# Mutating a nanobody against the acyltransferase YncA

The starting design was a 112-residue nanobody that sat against a mostly helical patch of YncA, an L-amino acid N-acyltransferase from Actinomycetospora. None of these binders was made or assayed, and both the structures and the binding effects are computed predictions.

Target sequence: MTTEGPPTEQPEVRVRRAGAPDGDAVAALRRAWVEQRGRVAPGADPGFERGFATWWRAELSHHAVWVAEVRSGSGWGVVGSLDVAEVAAMPAPGRPGERWGYVGSLVALGAAPRGVPRRLLGAAVTHARERGLVRLVLRPSPAGAAFYRAAGFTPAGDDIVVLPTAGGGPGGTG

Starting nanobody: EVQLVESGGGLVQAGGSLRLSCVASGIILRLRTIAWYRQPPGNERDWVATIIGEKTSYADSVKGRFTVSRDNAKNTLYLQMNSLEPEDTATYYCWDFMKDIWGQGTLVTVSS

Backbone model:
């Protein structure tokens, strides 16, 4: 049941859970973010939006996604998002399967109000605590390392080990 | 209304100890991500430590010397600072990560 309270006295940014209808807005955000950072030419990969929509329909049930929106005229514009891929470990007698999350994407457009990444990550942390996720895991960009440390992330040390099995991909969450 | 109030700062000799407090109202500290920051004179704020749930983490410059703890009954966060050095001189703040709310700070001066 959705409860709608009175508008906030600071209506500039809202953060909410994304659902099935939000796929196109999230795809547009992803394209804008990659282009603003100069990682691709404007309009590159013209099939991206269709592929993203297919992925969204197929995979959203295994993710928790939030969007940050700002007031834009009479509507709302998406300026940031955070994606958590959720994993449920196999259970055993006396040990219910642990759940944990991988933060695969945290992005905010350059024009987004200050604090959008913090509010998105805060929503994910609140969700993780309420849902009993035992940890959130991510690969920070160098530019994001201090941000995640302030949020309470620590290096895994020897608790998590990694075997690279293919050529590397793009960088981390940031 | 959320409010964080730091106290316990003062003048201390190098090698000494001091315990800072951060009393919260309007939030329950046990349920929040709270950090200690410090601002040396004329410089930017530096991260010191974070507590979330029962997990704590520390900047390298303070590991082994500073300890964060929380008294849930008093809704109060503490920063125990041992083996203080003149470089620890700063105004110390507590900060609620989600609300982006800072206390007013408490000054610690470490004399050599």
């Amino acid at each position: 049941m959705t409860t709608e309270g009175p508008p906030t006295e600071q209506p500039e940014v809202r953060v909410r859970r994304a659902g099935a209808p939000d796929g196109d807005a999230v795809a547009a955000l992803r394209r804008a973010w990659v282009e603003q950072r100069g990682r691709v030419a404007p309009g590159a990969d013209p099939g991206f939006e269709r592929g993203f929509a297919t992925w969204w329909r197929a995979e959203l049930s295994h993710h928790a996604v939030w969007v940050a929106e700002v007031r834009s005229g009479s509507g709302w514009g998406v300026v940031g998002s955070l994606d958590v891929a959720e994993v449920a470990a196999m259970p055993a007698p006396g040990r219910p399967g642990e759940r944990w999350g991988y933060v695969g994407s945290l992005v905010a457009l350059g024009a987004a109000p200050r604090g959008v990444p913090r509010r998105l990550l805060g929503a994910a942390v609140t969700h993780a605590r309420e849902r009993g996720l035992v940890r959130l895991v991510l690969r920070p960009s160098p530019a994001g390392a201090a941000f995640y440390r302030a949020a309470g992330f620590t290096p895994a040390g020897d608790d998590i080990v990694v075997l690279p099995t293919a050529g590397g991909g793009p960088g981390g969450t940031g | 209304e959320v409010q964080l109030v730091e106290s316990g700062g003062g003048l201390v000799q190098a090698g000494g100890s001091l315990r800072l407090s951060c009393v919260a109202s309007g939030i329950i500290l046990r349920l929040r991500t709270i950090a200690w920051y410090r601002q040396p004179p004329g410089n930017e704020r530096d991260w010191v430590a974070t507590i979330i749930g029962e997990k704590t983490s520390y900047a390298d410059s303070v590991k082994g010397r500073f300890t964060v703890s929380r008294d849930n009954a008093k809704n109060t966060l503490y920063l125990q600072m041992n083996s203080l050095e003149p470089e620890d001189t700063a105004t110390y703040y507590c900060w609620d990560f989600m609300k982006d709310i800072w206390g007013q700070g408490t000054l610690v001066t470490v004399s050599s």

Residues are numbered sequentially along each chain, without an antibody scheme. In CDR3, the binder's F97 lay against target R118, L121, F147 and A151, and its backbone hydrogen-bonded to R118. Binder W95 and D100 also leaned on that arginine, D100 through a salt bridge, while M98 covered target G122.

In CDR2, T50 hydrogen-bonded to the backbone of target A150 and touched G152, while I52 and K55 met target R129 and T154, respectively. Framework W47 rested on target R149 and A150. CDR1 placed T33 against target A151, and the backbone of binder R30 made a hydrogen bond to target R129.

## T to S at position 33 and G to L at position 53

With S33 and L53 in place, the binder was predicted to underperform the starting design, which remained the template. Binder T33 had rested on target A151 and G53 had grazed target R129, but the variant could not be placed reliably. Serine lacks threonine's methyl group, and leucine adds bulk where there was no side chain, so either mutation could have been responsible.

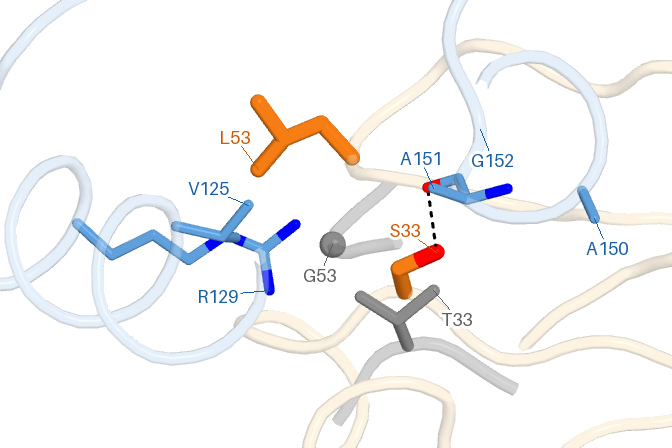
T to S at position 33 and G to L at position 53 near target V125, R129 and A151, with old side chains in gray, new ones in orange and target residues in blue. Dashes in these pictures mark polar contacts in a single prediction; the text follows the consensus of the predictions, so the two can differ.

## T to I at position 33, I to N at position 52 and G to D at position 53

As for I33, N52 and D53 together, the binder ended up with better predicted binding, and this variant became the template. Binder I33 kept the contact with target A151 and reached V125 as well. N52 hydrogen-bonded to target R129, where isoleucine had only leaned against it, and D53 found no lasting partner. The backbone hydrogen bond to R129 moved from binder R30 to L31, and M98 gained contact with target V125.

More hydrocarbon beside a valine and a polar amide beside an arginine both make chemical sense, but the gain could not be assigned to any single mutation.

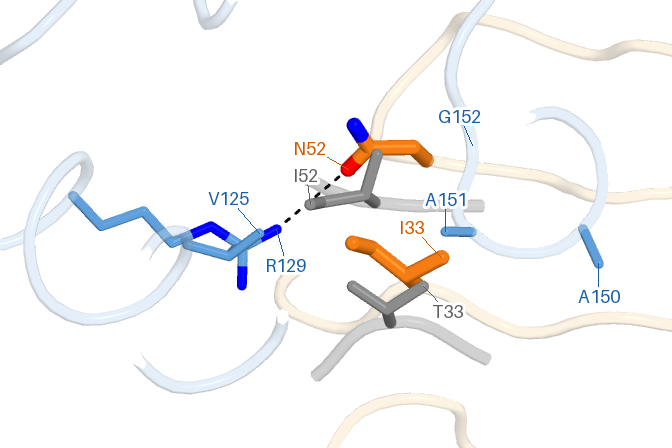
T to I at position 33 and I to N at position 52, with target V125, R129 and A151.

## I to L at position 33

Under the mutation to L33, the modelled interface became far weaker, and the template kept I33. Isoleucine had fitted against target V125 and A151, whereas the leucine variant had no convincing binding mode. The two residues are isomers, which points to shape as the cause. Isoleucine branches at the beta carbon and leucine one carbon farther out, where there may have been no room.

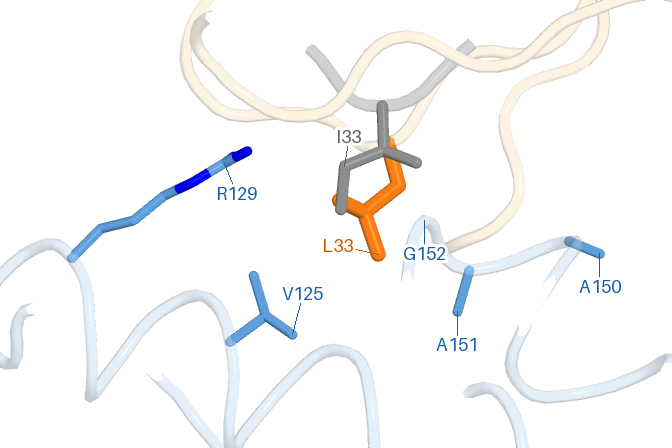
I to L at position 33, with target V125, A150 and A151.

## L to G at position 31 and Y to F at position 58

In the variant carrying G31 and F58, the computed interaction was strengthened, and both mutations were carried forward. Position 31 in CDR1 kept its backbone hydrogen bond to target R129, and position 58 in CDR2 kept its own to target R149. The new contacts lay elsewhere: binder T50 hydrogen-bonded to the backbone of target R149, and F97 reached target G122. Removing the leucine side chain or the tyrosine hydroxyl may have let the binder settle more closely.

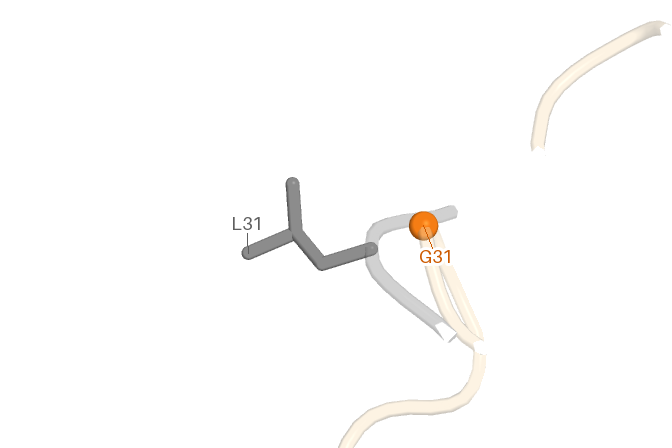
L to G at position 31, with no target residue near enough to be drawn.

## F to G at position 97

The predicted effect of G97 was weaker binding, so the template was unchanged. Binder F97 had spanned target R118, L121, G122 and A151, while glycine only brushed G122, and the nanobody shifted.

The backbone hydrogen bonds from binder positions 97 and 98 to target R118 disappeared, as did T50's bond to target R149 and I33's contact with target A151. In the new position, binder W95 met target A151 and M98 engaged target T126, apparently without making up the loss. The ring probably helped hold the whole interface in register.

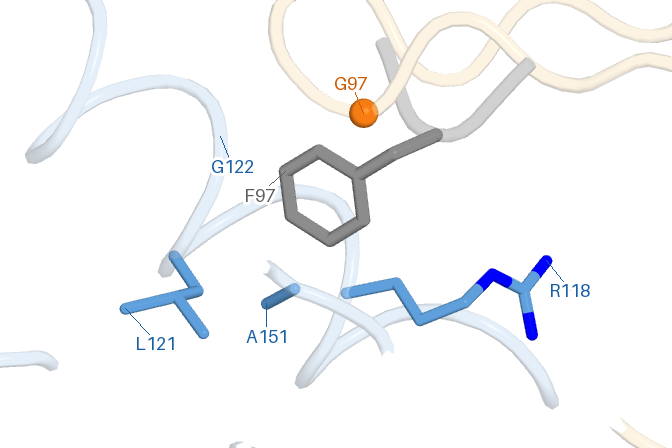
F to G at position 97, with target R118, L121, G122 and A151.

## T to H at position 50 and M to Y at position 98

With H50 and Y98 in place, the binder was predicted to fall far short of the template, and neither was kept. Binder T50 had hydrogen-bonded to the backbone of target R149 and A150. M98 had lain over target G122 and V125, with its backbone bonded to R118. No reliable arrangement emerged for the variant. Both sites lie close to the target's main chain, where a rigid ring may be hard to accommodate, though the two effects were not separated.

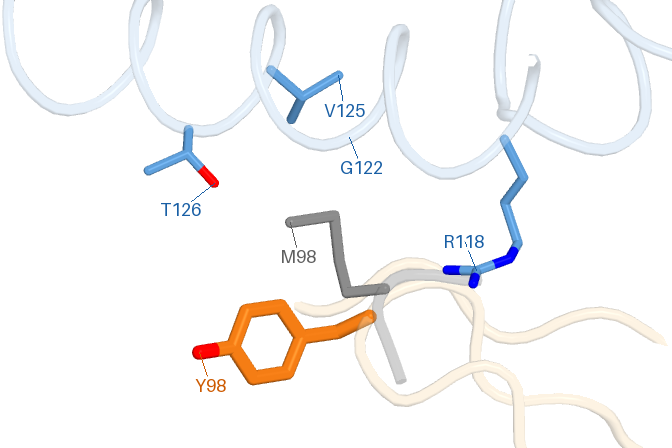
M to Y at position 98, laid onto the template's pose, with target R118, G122, V125 and T126.

## F to E at position 97

As for E97, the binder ended up with far worse predicted binding, and F97 stayed. The phenylalanine's seat among target R118, L121, G122 and A151 gave way to an uncertain placement. Glutamate might seem a natural partner for R118, but much of this site is nonpolar. The cost of burying a carboxylate would explain why it fared even worse than glycine.

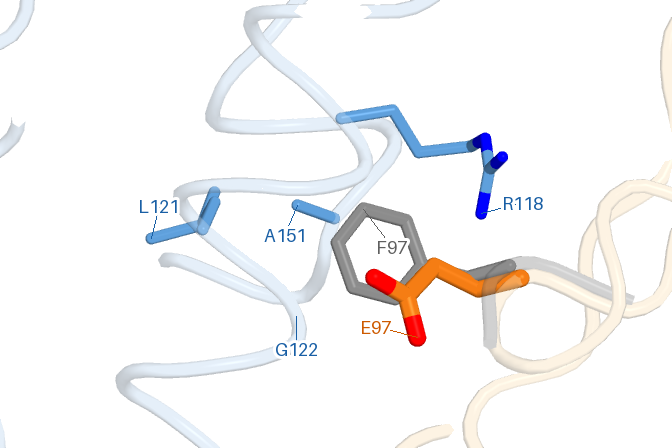
F to E at position 97, superimposed on the template's pose, with target R118, L121, G122 and A151.

## I to S at position 33, T to L at position 50 and S to G at position 57

Under S33, L50 and G57, the modelled interface became much weaker, and the template stood. The variant had no well-defined position, leaving only the old contacts to reason from. Serine offered target A151 less nonpolar surface, and leucine lacked the hydroxyl that suited binder T50 to the backbone of target R149 and A150. Binder S57 had merely skimmed target R149, F153 and T154, although glycine there could have loosened CDR2.

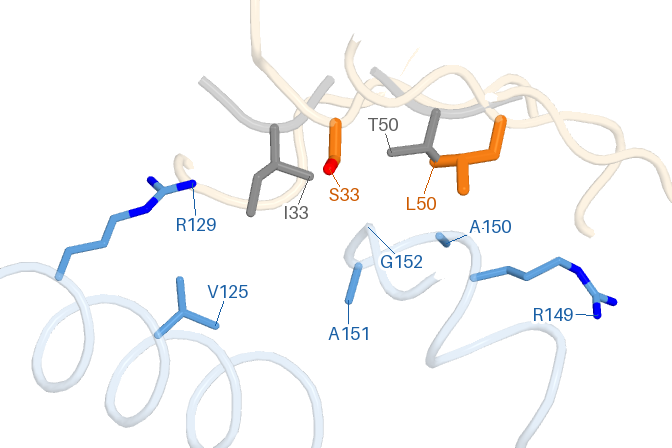
T to L at position 50 and I to S at position 33, with target R149, A150 and A151.

## I to L at position 33 and D to E at position 100

In the L33 and E100 variant, the computed interaction was greatly weakened, and both mutations were dropped. In the template, I33 touched target A151 and D100 formed a salt bridge with target R118; the variant's contacts were too uncertain to read. Leucine alone had already produced a comparable loss, so this result said little about the longer acid at position 100.

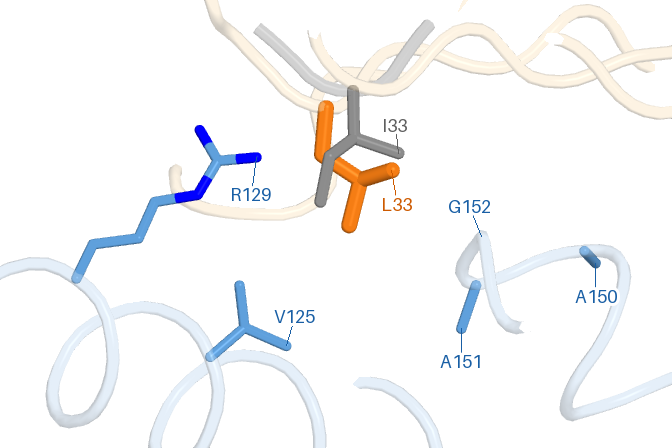
I to L at position 33, shown beside target V125, R129 and A151.

## I to T at position 33

The expected effect of returning to T33 was weaker binding, and the template retained isoleucine. Threonine touched target A151 just as isoleucine had, and binder W95 gained contact with target A150. Threonine is smaller and more polar, but the contacts themselves did not explain the loss.

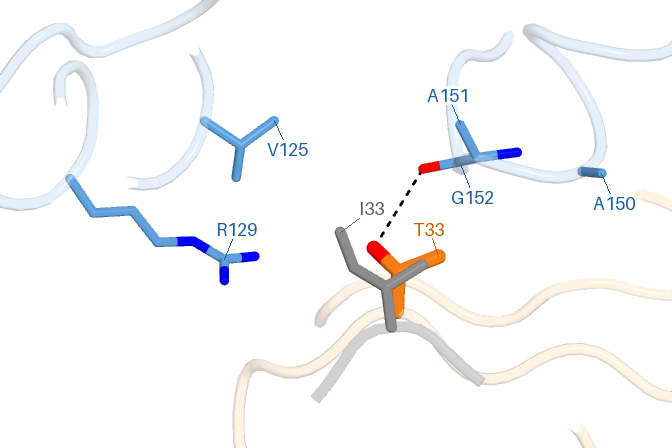
I to T at position 33, with target V125, A150 and A151.

## M to L at position 98

With L98 in place, the binder was predicted to trail the template, so methionine stayed. Leucine still touched target V125 but lost the contact with G122 and the backbone hydrogen bond to R118. Binder T50 also lost its bond to the backbone of target R149. Unbranched methionine can probably lie flat over a helix glycine, whereas a forked side chain may hold the loop away.

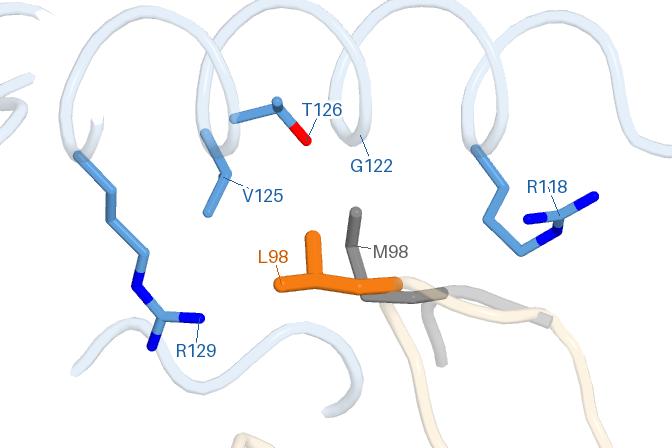
M to L at position 98, with target R118, G122 and V125.

## D to G at position 100

As for G100, the binder ended up binding better in the prediction, and this variant became the template. Aspartate had lain against target R118 and formed a salt bridge with it, while glycine scarcely reached it. Binder W95 meanwhile gained contact with target A150.

An exposed salt bridge often contributes little, because both partners must give up water to form it. Glycine may also have let CDR3 relax, although the contacts did not establish that.

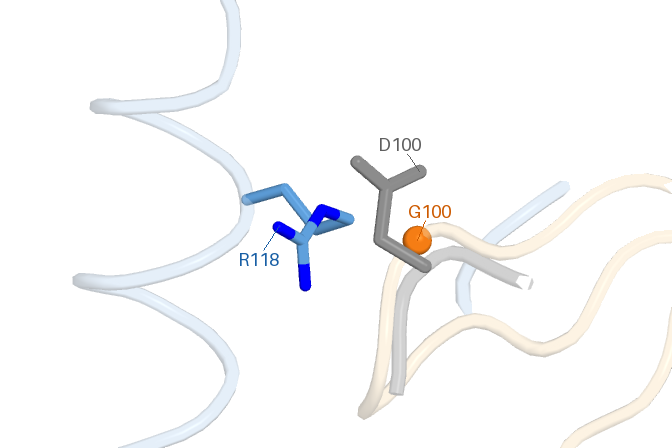
D to G at position 100, with target R118.

## G to Q at position 31

Under the mutation to Q31, the modelled interface became weaker, and glycine was retained. The backbone hydrogen bond to target R129 persisted, and binder M98 picked up contact with target V125. However, binder Y37 and W95 both came off target A150, and T50 lost its bond to the backbone of target R149. Position 31 seemed to act indirectly, perhaps through the shape of CDR1, which would also fit the earlier gain when glycine replaced leucine alongside F58.

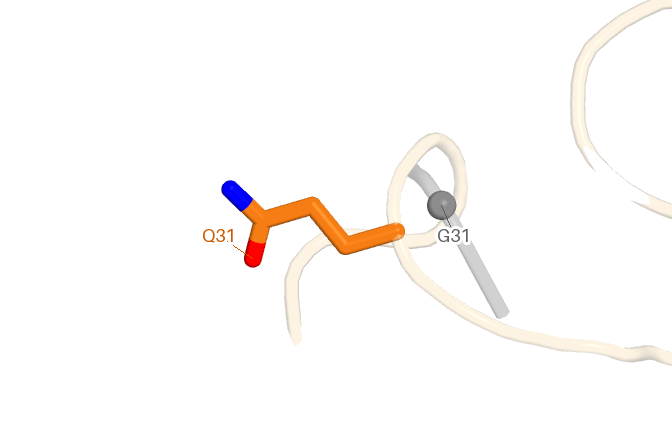
G to Q at position 31, with no target residue close enough to appear.

## I to F at position 33, N to D at position 52 and K to R at position 99

The predicted effect of F33, D52 and R99 was far weaker binding, and none was kept. In the template, I33 touched target A151, N52 hydrogen-bonded to target R129, and K99 made only glancing contact with target R118. The variant could not be positioned with confidence. Phenylalanine was a plausible culprit at a site that had not accepted leucine, but the other two mutations could not be excluded.

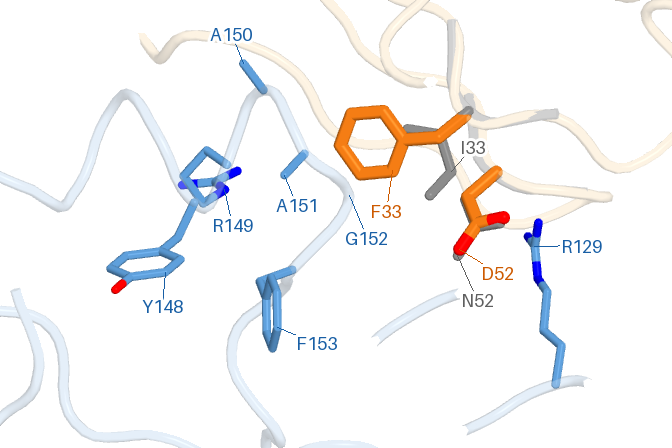
I to F at position 33 and N to D at position 52, laid onto the template's pose, with target R129, R149, A150 and A151.

## I to T at position 33 alongside G100

With T33 in place, the binder was predicted to outbind the template, and the mutation was carried forward. Threonine and isoleucine both rested on target A151, so the contacts offered no explanation. The same mutation had been unfavorable while the binder still had D100. The preference may therefore depend on the rest of the binder, or partly reflect variability in the predictions.

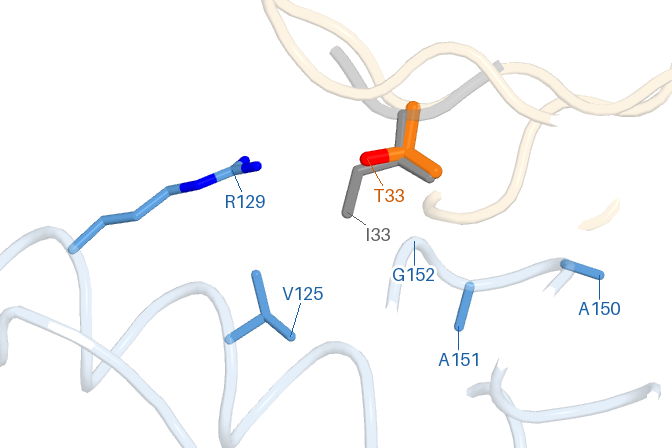
I to T at position 33, shown with target V125, R129 and A151.

## The resulting design

That last variant was the best overall, with a confidently modelled interface and far better predicted binding than the start.

Final nanobody: EVQLVESGGGLVQAGGSLRLSCVASGIILRGRTIAWYRQPPGNERDWVATINDEKTSFADSVKGRFTVSRDNAKNTLYLQMNSLEPEDTATYYCWDFMKGIWGQGTLVTVSS

It differed from the start by L to G at position 31, I to N at position 52, G to D at position 53, Y to F at position 58 and D to G at position 100. Position 33 had returned to its original threonine.

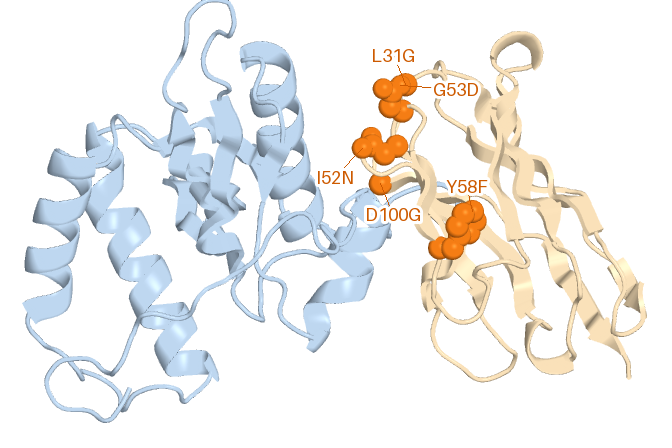
The whole final complex, with the target in pale blue, the binder in pale orange and the side chains that differ from the start as orange spheres.

## What this target wants from a binder

The predictions favored a binder that bridged the target helix around R118 to G122 and the segment from R149 to A151. On the first, they favored an aromatic F97 reaching across to target A151 and a flexible M98 over target G122, both with backbone hydrogen bonds to R118. On the second, binder A35, Y37, W47 and W95 surrounded target A150, the small, polar T50 bonded to the target's main chain, and the backbone of F58 bonded to target R149.

Against target A151, the predictions favored a beta-branched residue at binder position 33, either threonine or isoleucine depending on the background. Glycine was preferred at binder positions 31 and 100, and the salt bridge to target R118 was dispensable. Binder N52, D53 and F58 arrived only in combinations, and the hydrogen bonds to target R129 were not among the final design's main contacts, so their individual value remained uncertain.

The clearest things to avoid in the binder were removing the ring at position 97 or replacing it with an acid, leucine at 33 or 98, and glutamine at 31. Larger residues at 50, tyrosine at 98, and serine or phenylalanine at 33 also appeared only in variants with poorer predicted binding, though always with other mutations.